Substitutions in a minibinder against ThiS

The target is the bacterial thiamine biosynthesis protein ThiS.

Target sequence: MSRGLQKRCKHVIKTLEEAAVTVTTNGKKIEVSGEISVSKLLEEAKVEMPEYVSVQLNDEMILRANFDTTLVKEGAVVEFLYYMGGGGRC

Starting binder: MKIIEVPPKVFRELLEIYKKAKDSAKDSEDFHKKFREQLKKLVKKYPDSPEFREILKLLEKPDYNNLFFILSQNSDGKFVFKFYPPQ

Backbone model:
């Protein structure tokens, strides 16, 4: 069936880097231009000392190595924090 | 959980020593040791800012080895230092 193909074409046309996405950052809602990476969100939210910040996306800690490839979607809940504690791979 | 609100100046100093300890620490225990060493210097350097001493008191308690603590900015823009006991 070609249903998936039609769906993809319409999604591509809708793309939608123009579609606003609402993200909650540290409890405050912001609007960003479509689905953006965690790296771009750090810029949009104007996070201090972004080289040292830790990011929790939907209750999951995101490794810094993955900031460029992890997308933030509509309704995402993001916490920016400078923590210390277990886990190996900050 | 304990929360200490800190002025922006105190937050930046705490973030600086966080950076130093994080860059040089081998593990969590080493980080705590290095962070406390730097915090003691801040207590002496800024005696008019009681937040440094208040935080140091909490970190010197017997159960501190496994504490998680977080520097963060709340939704109202205030800077906070949060303590989470291990249990």
């Amino acid at each position: 069936m070609s249903r998936g193909l039609q769906k993809r074409c319409k999604h591509v046309i809708k793309t939608l880097e123009e579609a606003a996405v609402t993200v909650t950052t540290n409890g405050k809602k912001i609007e960003v231009s479509g689905e953006i990476s965690v790296s771009k969100l750090l810029e949009e939210a104007k996070v201090e000392m972004p080289e040292y910040v830790s990011v929790q996306l939907n209750d999951e800690m995101i490794l810094r190595a993955n900031f460029d490839t992890t997308l933030v979607k509509e309704g995402a809940v993001v916490e920016f924090l400078y923590y210390m504690g277990g886990g190996g791979r900050c | 959980m304990k929360i200490i609100e800190v002025p922006p100046k105190v937050f930046r100093e705490l973030l600086e020593i966080y950076k130093k300890a994080k860059d040089s620490a081998k593990d969590s225990e080493d980080f705590h040791k290095k962070f406390r060493e730097q915090l003691k210097k801040l207590v002496k350097k800024y005696p008019d800012s009681p937040e440094f001493r208040e935080i140091l008191k909490l970190l010197e308690k017997p159960d501190y080895n496994n504490l998680f603590f977080i520097l963060s900015q709340n939704s109202d823009g205030k800077f906070v230092f949060k303590f989470y006991p291990p249990q």

The structures and binding effects described here may be plausible, but all are computed and none is measured.

The starting binder is the first reference. In it, F11, L15 and Y18 contact target Y82, and F69 pairs backbones with target M84. Is any binding penalty predicted from F11Y+L15V+Y18R+F69L?

Result: Yes, a penalty. No reliable binding arrangement emerges, possibly because trimming L15 and replacing two aromatic rings loosens the hydrophobic packing.

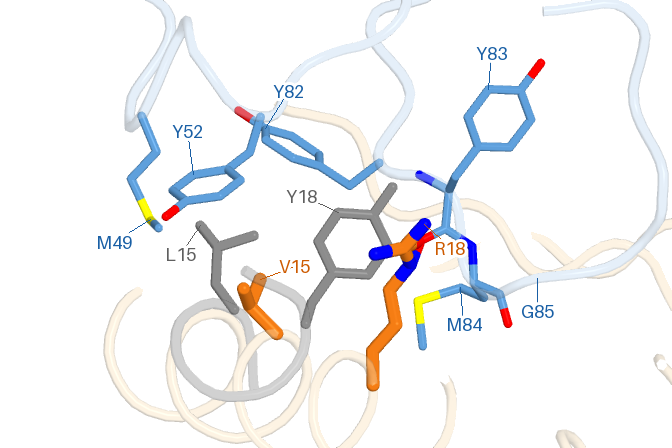
Y18R and L15V near target M49, Y82 and Y83, with old side chains gray, new ones orange and target residues blue. These views use one predicted model apiece and draw its polar contacts as dashes; a bond that most other predictions lack is treated as absent in the text.

Does L15I+K19Y+K22R hurt predicted binding? Binder helix 1 places L15 against target M49 and Y82, K19 against Y52, and K22 just within reach of Y83.

Result: Yes, it hurts. The variant's placement is uncertain; the reshaped helix face may fit poorly.

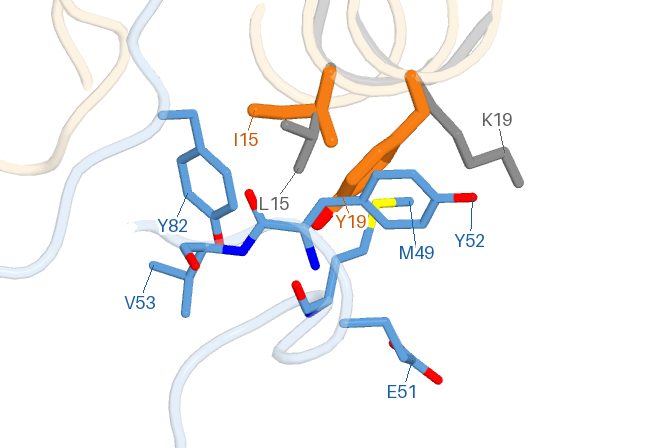
L15I and K19Y, overlaid on the reference's pose, near target M49, Y52 and Y82.

Binder S72, on strand 2, grazes target F80, while binder F83 makes no lasting contact. Does S72T+F83A bring about stronger predicted binding?

Result: Yes, and this becomes the reference. T72 hydrogen-bonds to target N26 and the F80 backbone and rests against L81, while A83 stays uninvolved. Threonine plausibly helps by keeping a hydroxyl, adding a methyl and favoring strand geometry.

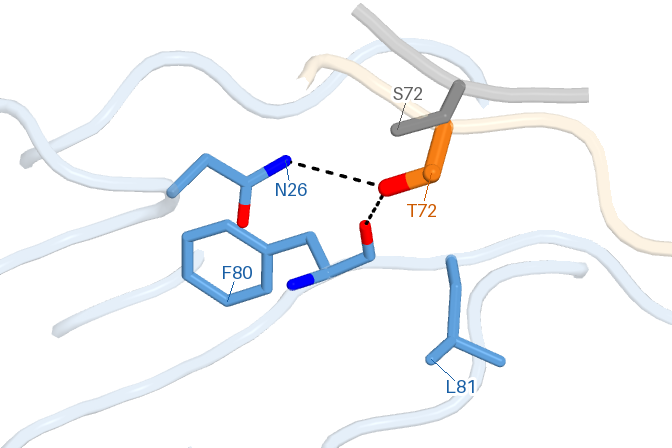
S72T with target N26, F80 and L81.

Is there a modelled penalty from L15K+D27R+Q73N+N74I? L15 now touches target E48, M49 and Y82, D27 skims R89, and Q73 and N74 adjoin N26.

Result: Yes, a large one, with no dependable docking. Burying a lysine charge against the methionine and tyrosine may be costly.

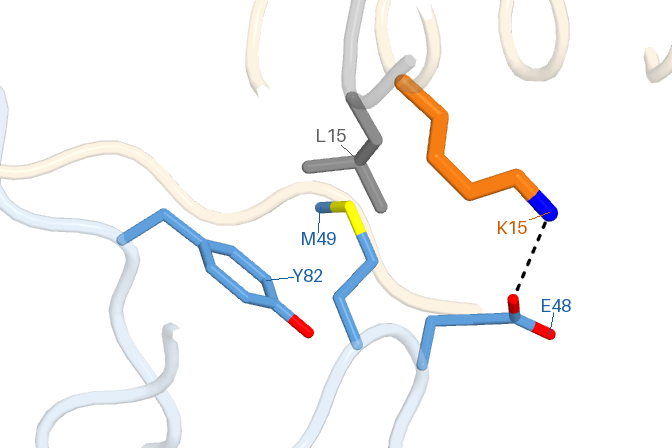
L15K with target E48, M49 and Y82.

Binder Y18 lies against target Y82 and Y83, F68 covers Y83 through G85, and Q73 meets N26. Does Y18N+F68L+Q73I hurt computed binding?

Result: Yes, badly. The complex is poorly defined, perhaps because two rings leave the interface together.

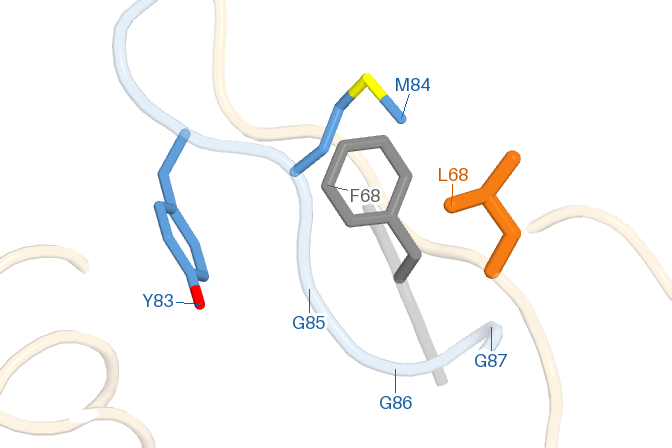
F68L with target Y83, M84 and G85.

Does L67N+F68N+I70K strengthen predicted binding? L67 brushes target M84 through G86, F68 covers Y83 through G85, and I70 leans on L81.

Result: No, it weakens greatly, leaving no credible placement. Making three hydrophobic residues polar probably strips nonpolar contact from strand 2 and the preceding loop.

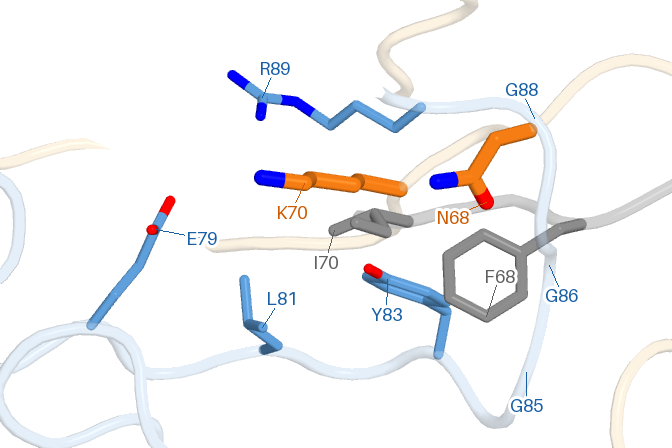
F68N and I70K near target L81, Y83 and G85.

Binder Y18 hydrogen-bonds to the target's Y83 backbone, Q73 contacts N26, and K78 has no steady partner. Is a penalty expected from Y18N+Q73I+K78R?

Result: Yes, a heavy one, and docking is again uncertain. Y18N+Q73I has now fared badly twice on this reference, although neither substitution has been isolated.

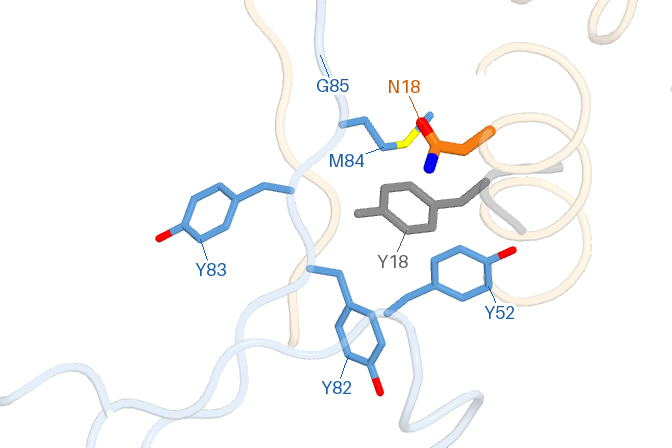
Y18N with target Y82, Y83 and M84.

Does E16T+D23Q+D27G+N66Q hurt predicted binding? E16 touches target M49, D23 hydrogen-bonds to Y52, and loop residues D27 and N66 graze the target's tail.

Result: Yes, it hurts. No trustworthy complex forms, and losing aspartate's charged acceptor for the tyrosine hydroxyl may contribute.

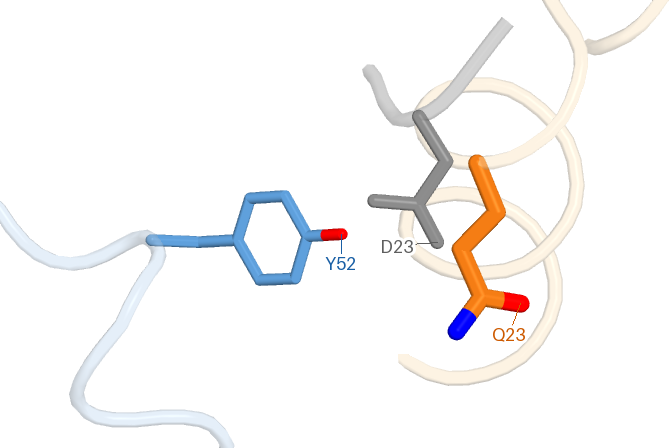
D23Q with target Y52.

Binder P7 makes no steady contact, F31 sits against target M84, F68 spans Y83 through G85, and Q73 meets N26. Does P7S+F31Y+F68Q+Q73I give stronger modelled binding?

Result: Yes, and it is the new reference. Y31 keeps the packing and adds a hydrogen bond to target M84's backbone, a plausible source of the gain. Q68 retains only Y83, I73 preserves the backbone hydrogen bond to N26, and S7 stays clear. Position 68 evidently need not be aromatic, and Q73I can be accommodated.

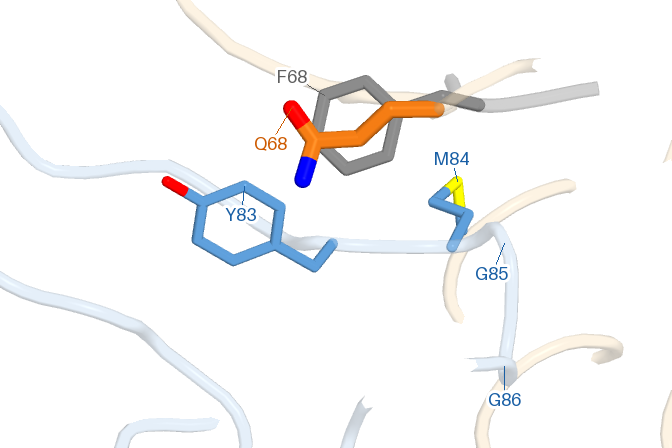
F68Q with target Y83, M84 and G85.

Is any penalty computed for L15F+D23N+L71F? L15 nestles against target M49 and Y82, D23 bonds to Y52, and L71 pairs backbones with Y82 while touching M84.

Result: Yes, a severe one, without a convincing complex. Two phenylalanines may overcrowd spaces suited to leucine.

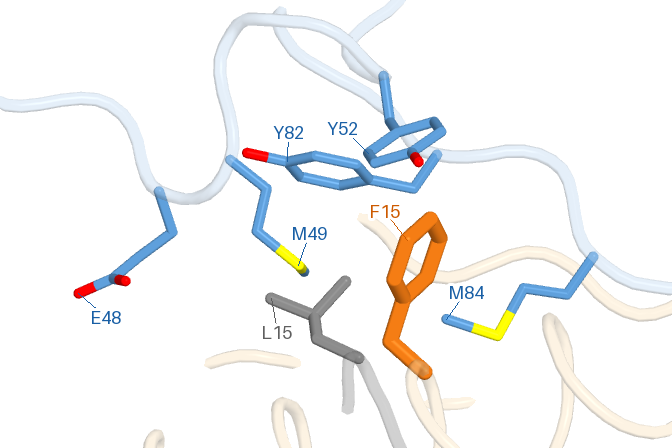
L15F with target M49, Y82 and M84.

Binder K19 lies across target M49 and Y52, H32 touches G85, and L71 adjoins Y82 and M84. Does K19H+H32E+L71I hurt predicted binding?

Result: Yes, greatly. The binder finds no clear position. Histidine may poorly mimic lysine's long, flexible chain, though the other substitutions could also be responsible.

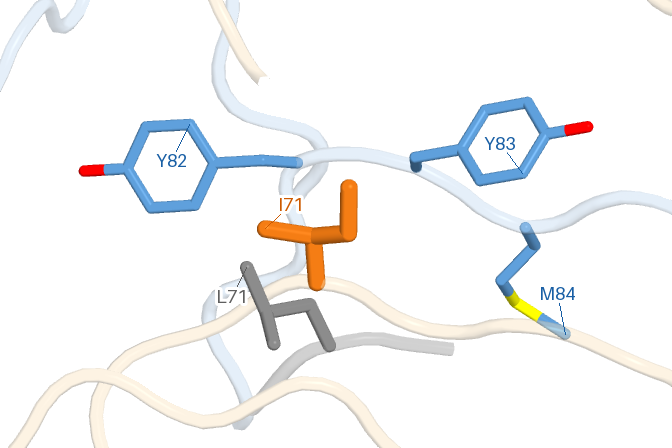
L71I with target Y82, Y83 and M84.

Does F11Y+E16M+K22I bring about stronger computed binding? F11 barely reaches target Y82, E16 now lacks a steady contact, and K22 rests on Y52.

Result: Yes, and the variant takes over as reference. I22 stays on target Y52, Y11 grazes E48 and Y82, and M16 remains unengaged. Binder R12 and L15 gain contact with target E48, and Y18 regains Y82, although Q68 and F81 lose their packing. Helix 1 may simply seat better.

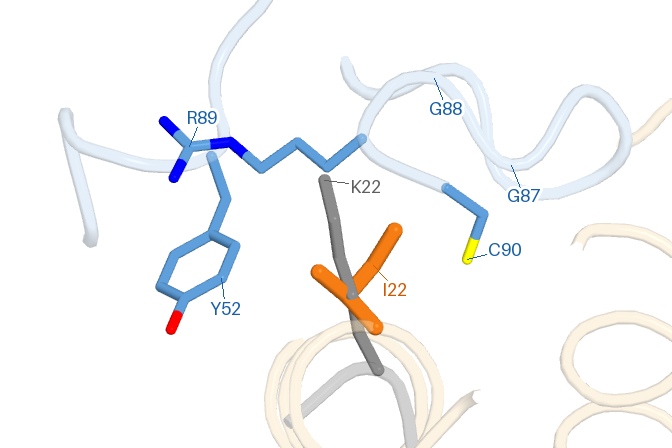
K22I with target Y52 and G87 through C90.

Binder L15 contacts target E48, M49 and Y82, K19 contacts M49 and Y52, and I70 contacts L81 and Y83. Is a penalty predicted from L15R+K19L+I70L?

Result: Yes, a large one, with no reliable arrangement. Even with target E48 nearby, arginine seems ill suited to this mostly nonpolar spot.

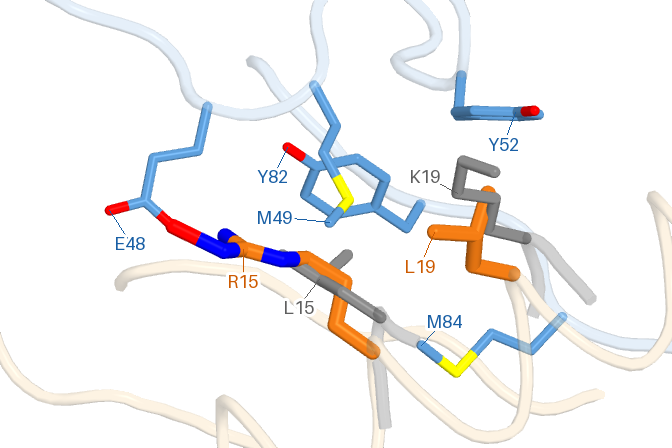
L15R and K19L near target E48, M49, Y52 and Y82.

Does P8R+Y18N+L67I hurt modelled binding? P8 has no steady contact, Y18 touches target Y52 and Y82 through M84, and L67 skims G85.

Result: No, it helps, and becomes the reference. R8 forms a salt bridge with target E48, N18 touches only M84, and I67 grazes G86 and G87. Binder M16 reaches target M49, and Y31 moves its hydrogen bond to the G85 backbone. The charge pair may offset the lost ring contacts; Y18N's earlier showing apparently depended on the surrounding sequence.

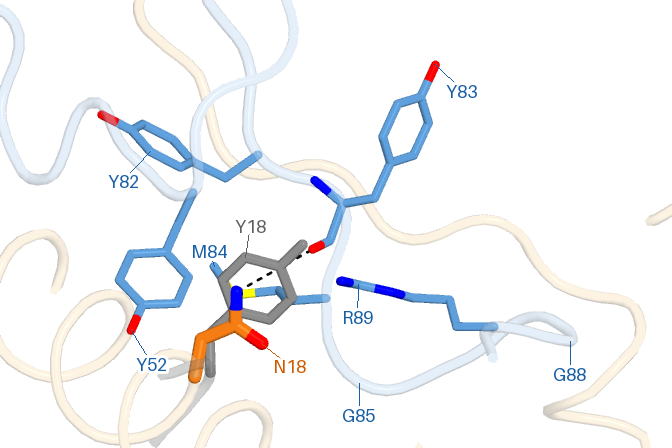
Y18N with target Y52, Y82, Y83 and M84.

Binder R12 also forms a salt bridge with target E48, while Y31 touches M84, G85 and R89 and bonds to the G85 backbone. Does R12L+Y31W strengthen predicted binding?

Result: No, binding weakens. L12 still touches target E48 and W31 still covers M84 and G85, but the salt bridge and hydrogen bond vanish. Packing alone seems unable to replace them.

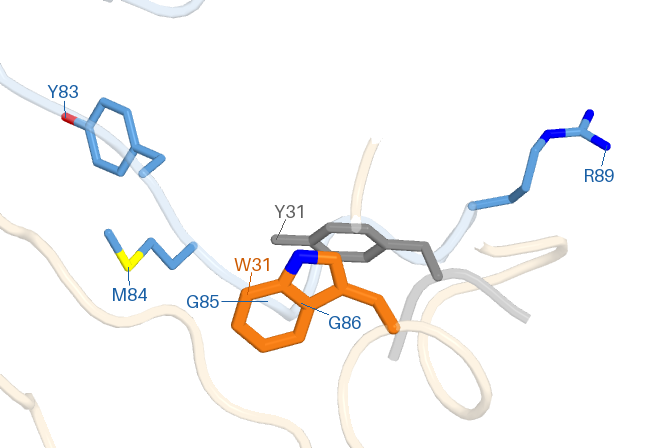
Y31W with target M84, G85 and R89.

Is there a computed penalty from H32A+F35W+F69H+L71I? H32 hydrogen-bonds to target G85's backbone, F35 covers M84 and G85, and F69 and L71 pair backbones with M84 and Y82.

Result: Yes, a penalty. The strand pairing survives, I71 adds packing on target Y82, and W35 keeps the same partners. However, A32 loses the hydrogen bond, H69 leaves target G86, and binder Y31 and L59 no longer press on G85. A looser hold on the target's tail is the likely cost.

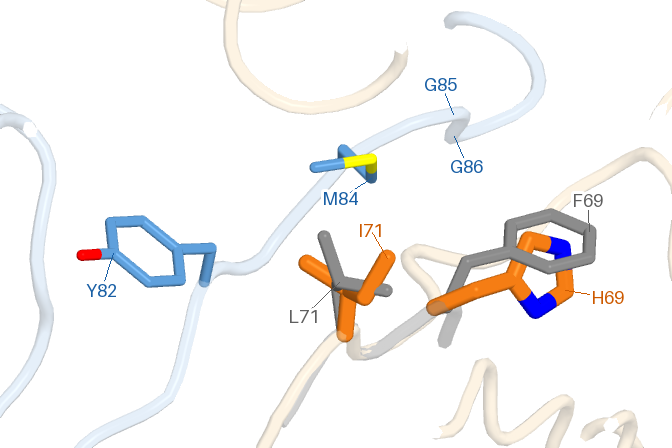
F69H and L71I near target Y82, M84 and G86.

Binder R12 pairs with target E48, K19 spans M49 and Y52, H32 bonds to G85, and F69 lies along M84 and G86. Does R12K+K19T+H32S+F69W hurt predicted binding?

Result: Yes, severely, and the placement is doubtful. Shortened side chains may miss their partners while tryptophan crowds the tail.

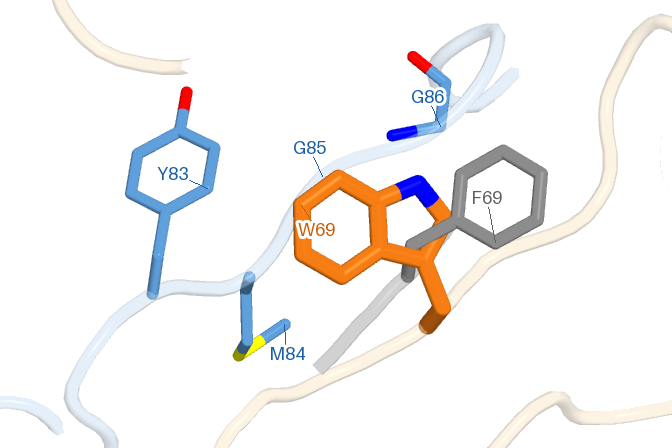
F69W with target M84, G85 and G86.

The best design is the reference produced by P8R+Y18N+L67I. It has a confidently modelled interface and is predicted to bind far better than the starting binder.

Final binder: MKIIEVSRKVYRELLMINKKAIDSAKDSEDYHKKFREQLKKLVKKYPDSPEFREILKLLEKPDYNNIQFILTINSDGKFVFKAYPPQ

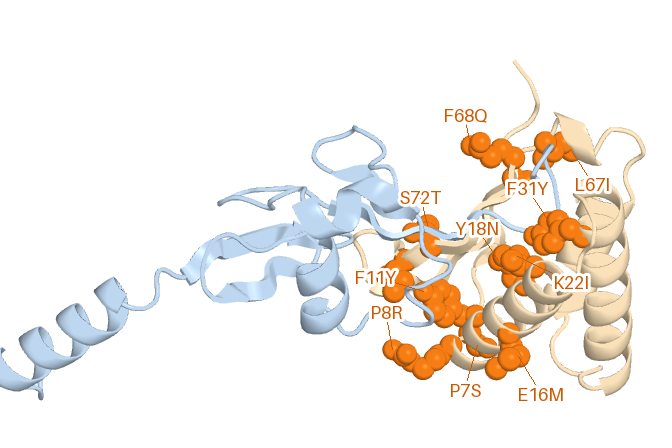
The final complex, with the target pale blue, the binder pale orange and side chains that differ from the start as orange spheres.

The predictions favor a binder strand that pairs with the backbone of target Y82 and M84, through L71 and F69. Alongside, hydrophobic I70 covers target L81 and Y83, while T72 and the I73 backbone hydrogen-bond to N26. On helix 1, they favor arginines at 8 and 12 facing target E48, leucine at 15 against M49 and Y82, and K19, I22 and D23 around Y52. Target M84 and the glycines after it suit aromatic residues at binder 31, 32 and 35, with Y31 and H32 also hydrogen-bonding to the exposed backbone.

The predictions disfavor charge or altered size or shape at binder 15, and the loss of polar contacts to target E48, Y52 and G85. Every variant replacing binder L15, K19, D23, H32, F69, I70 or L71 fares worse, whereas positions 18 and 68 can give up their rings in some settings. Because substitutions always come in groups, these preferences for individual positions remain inferences.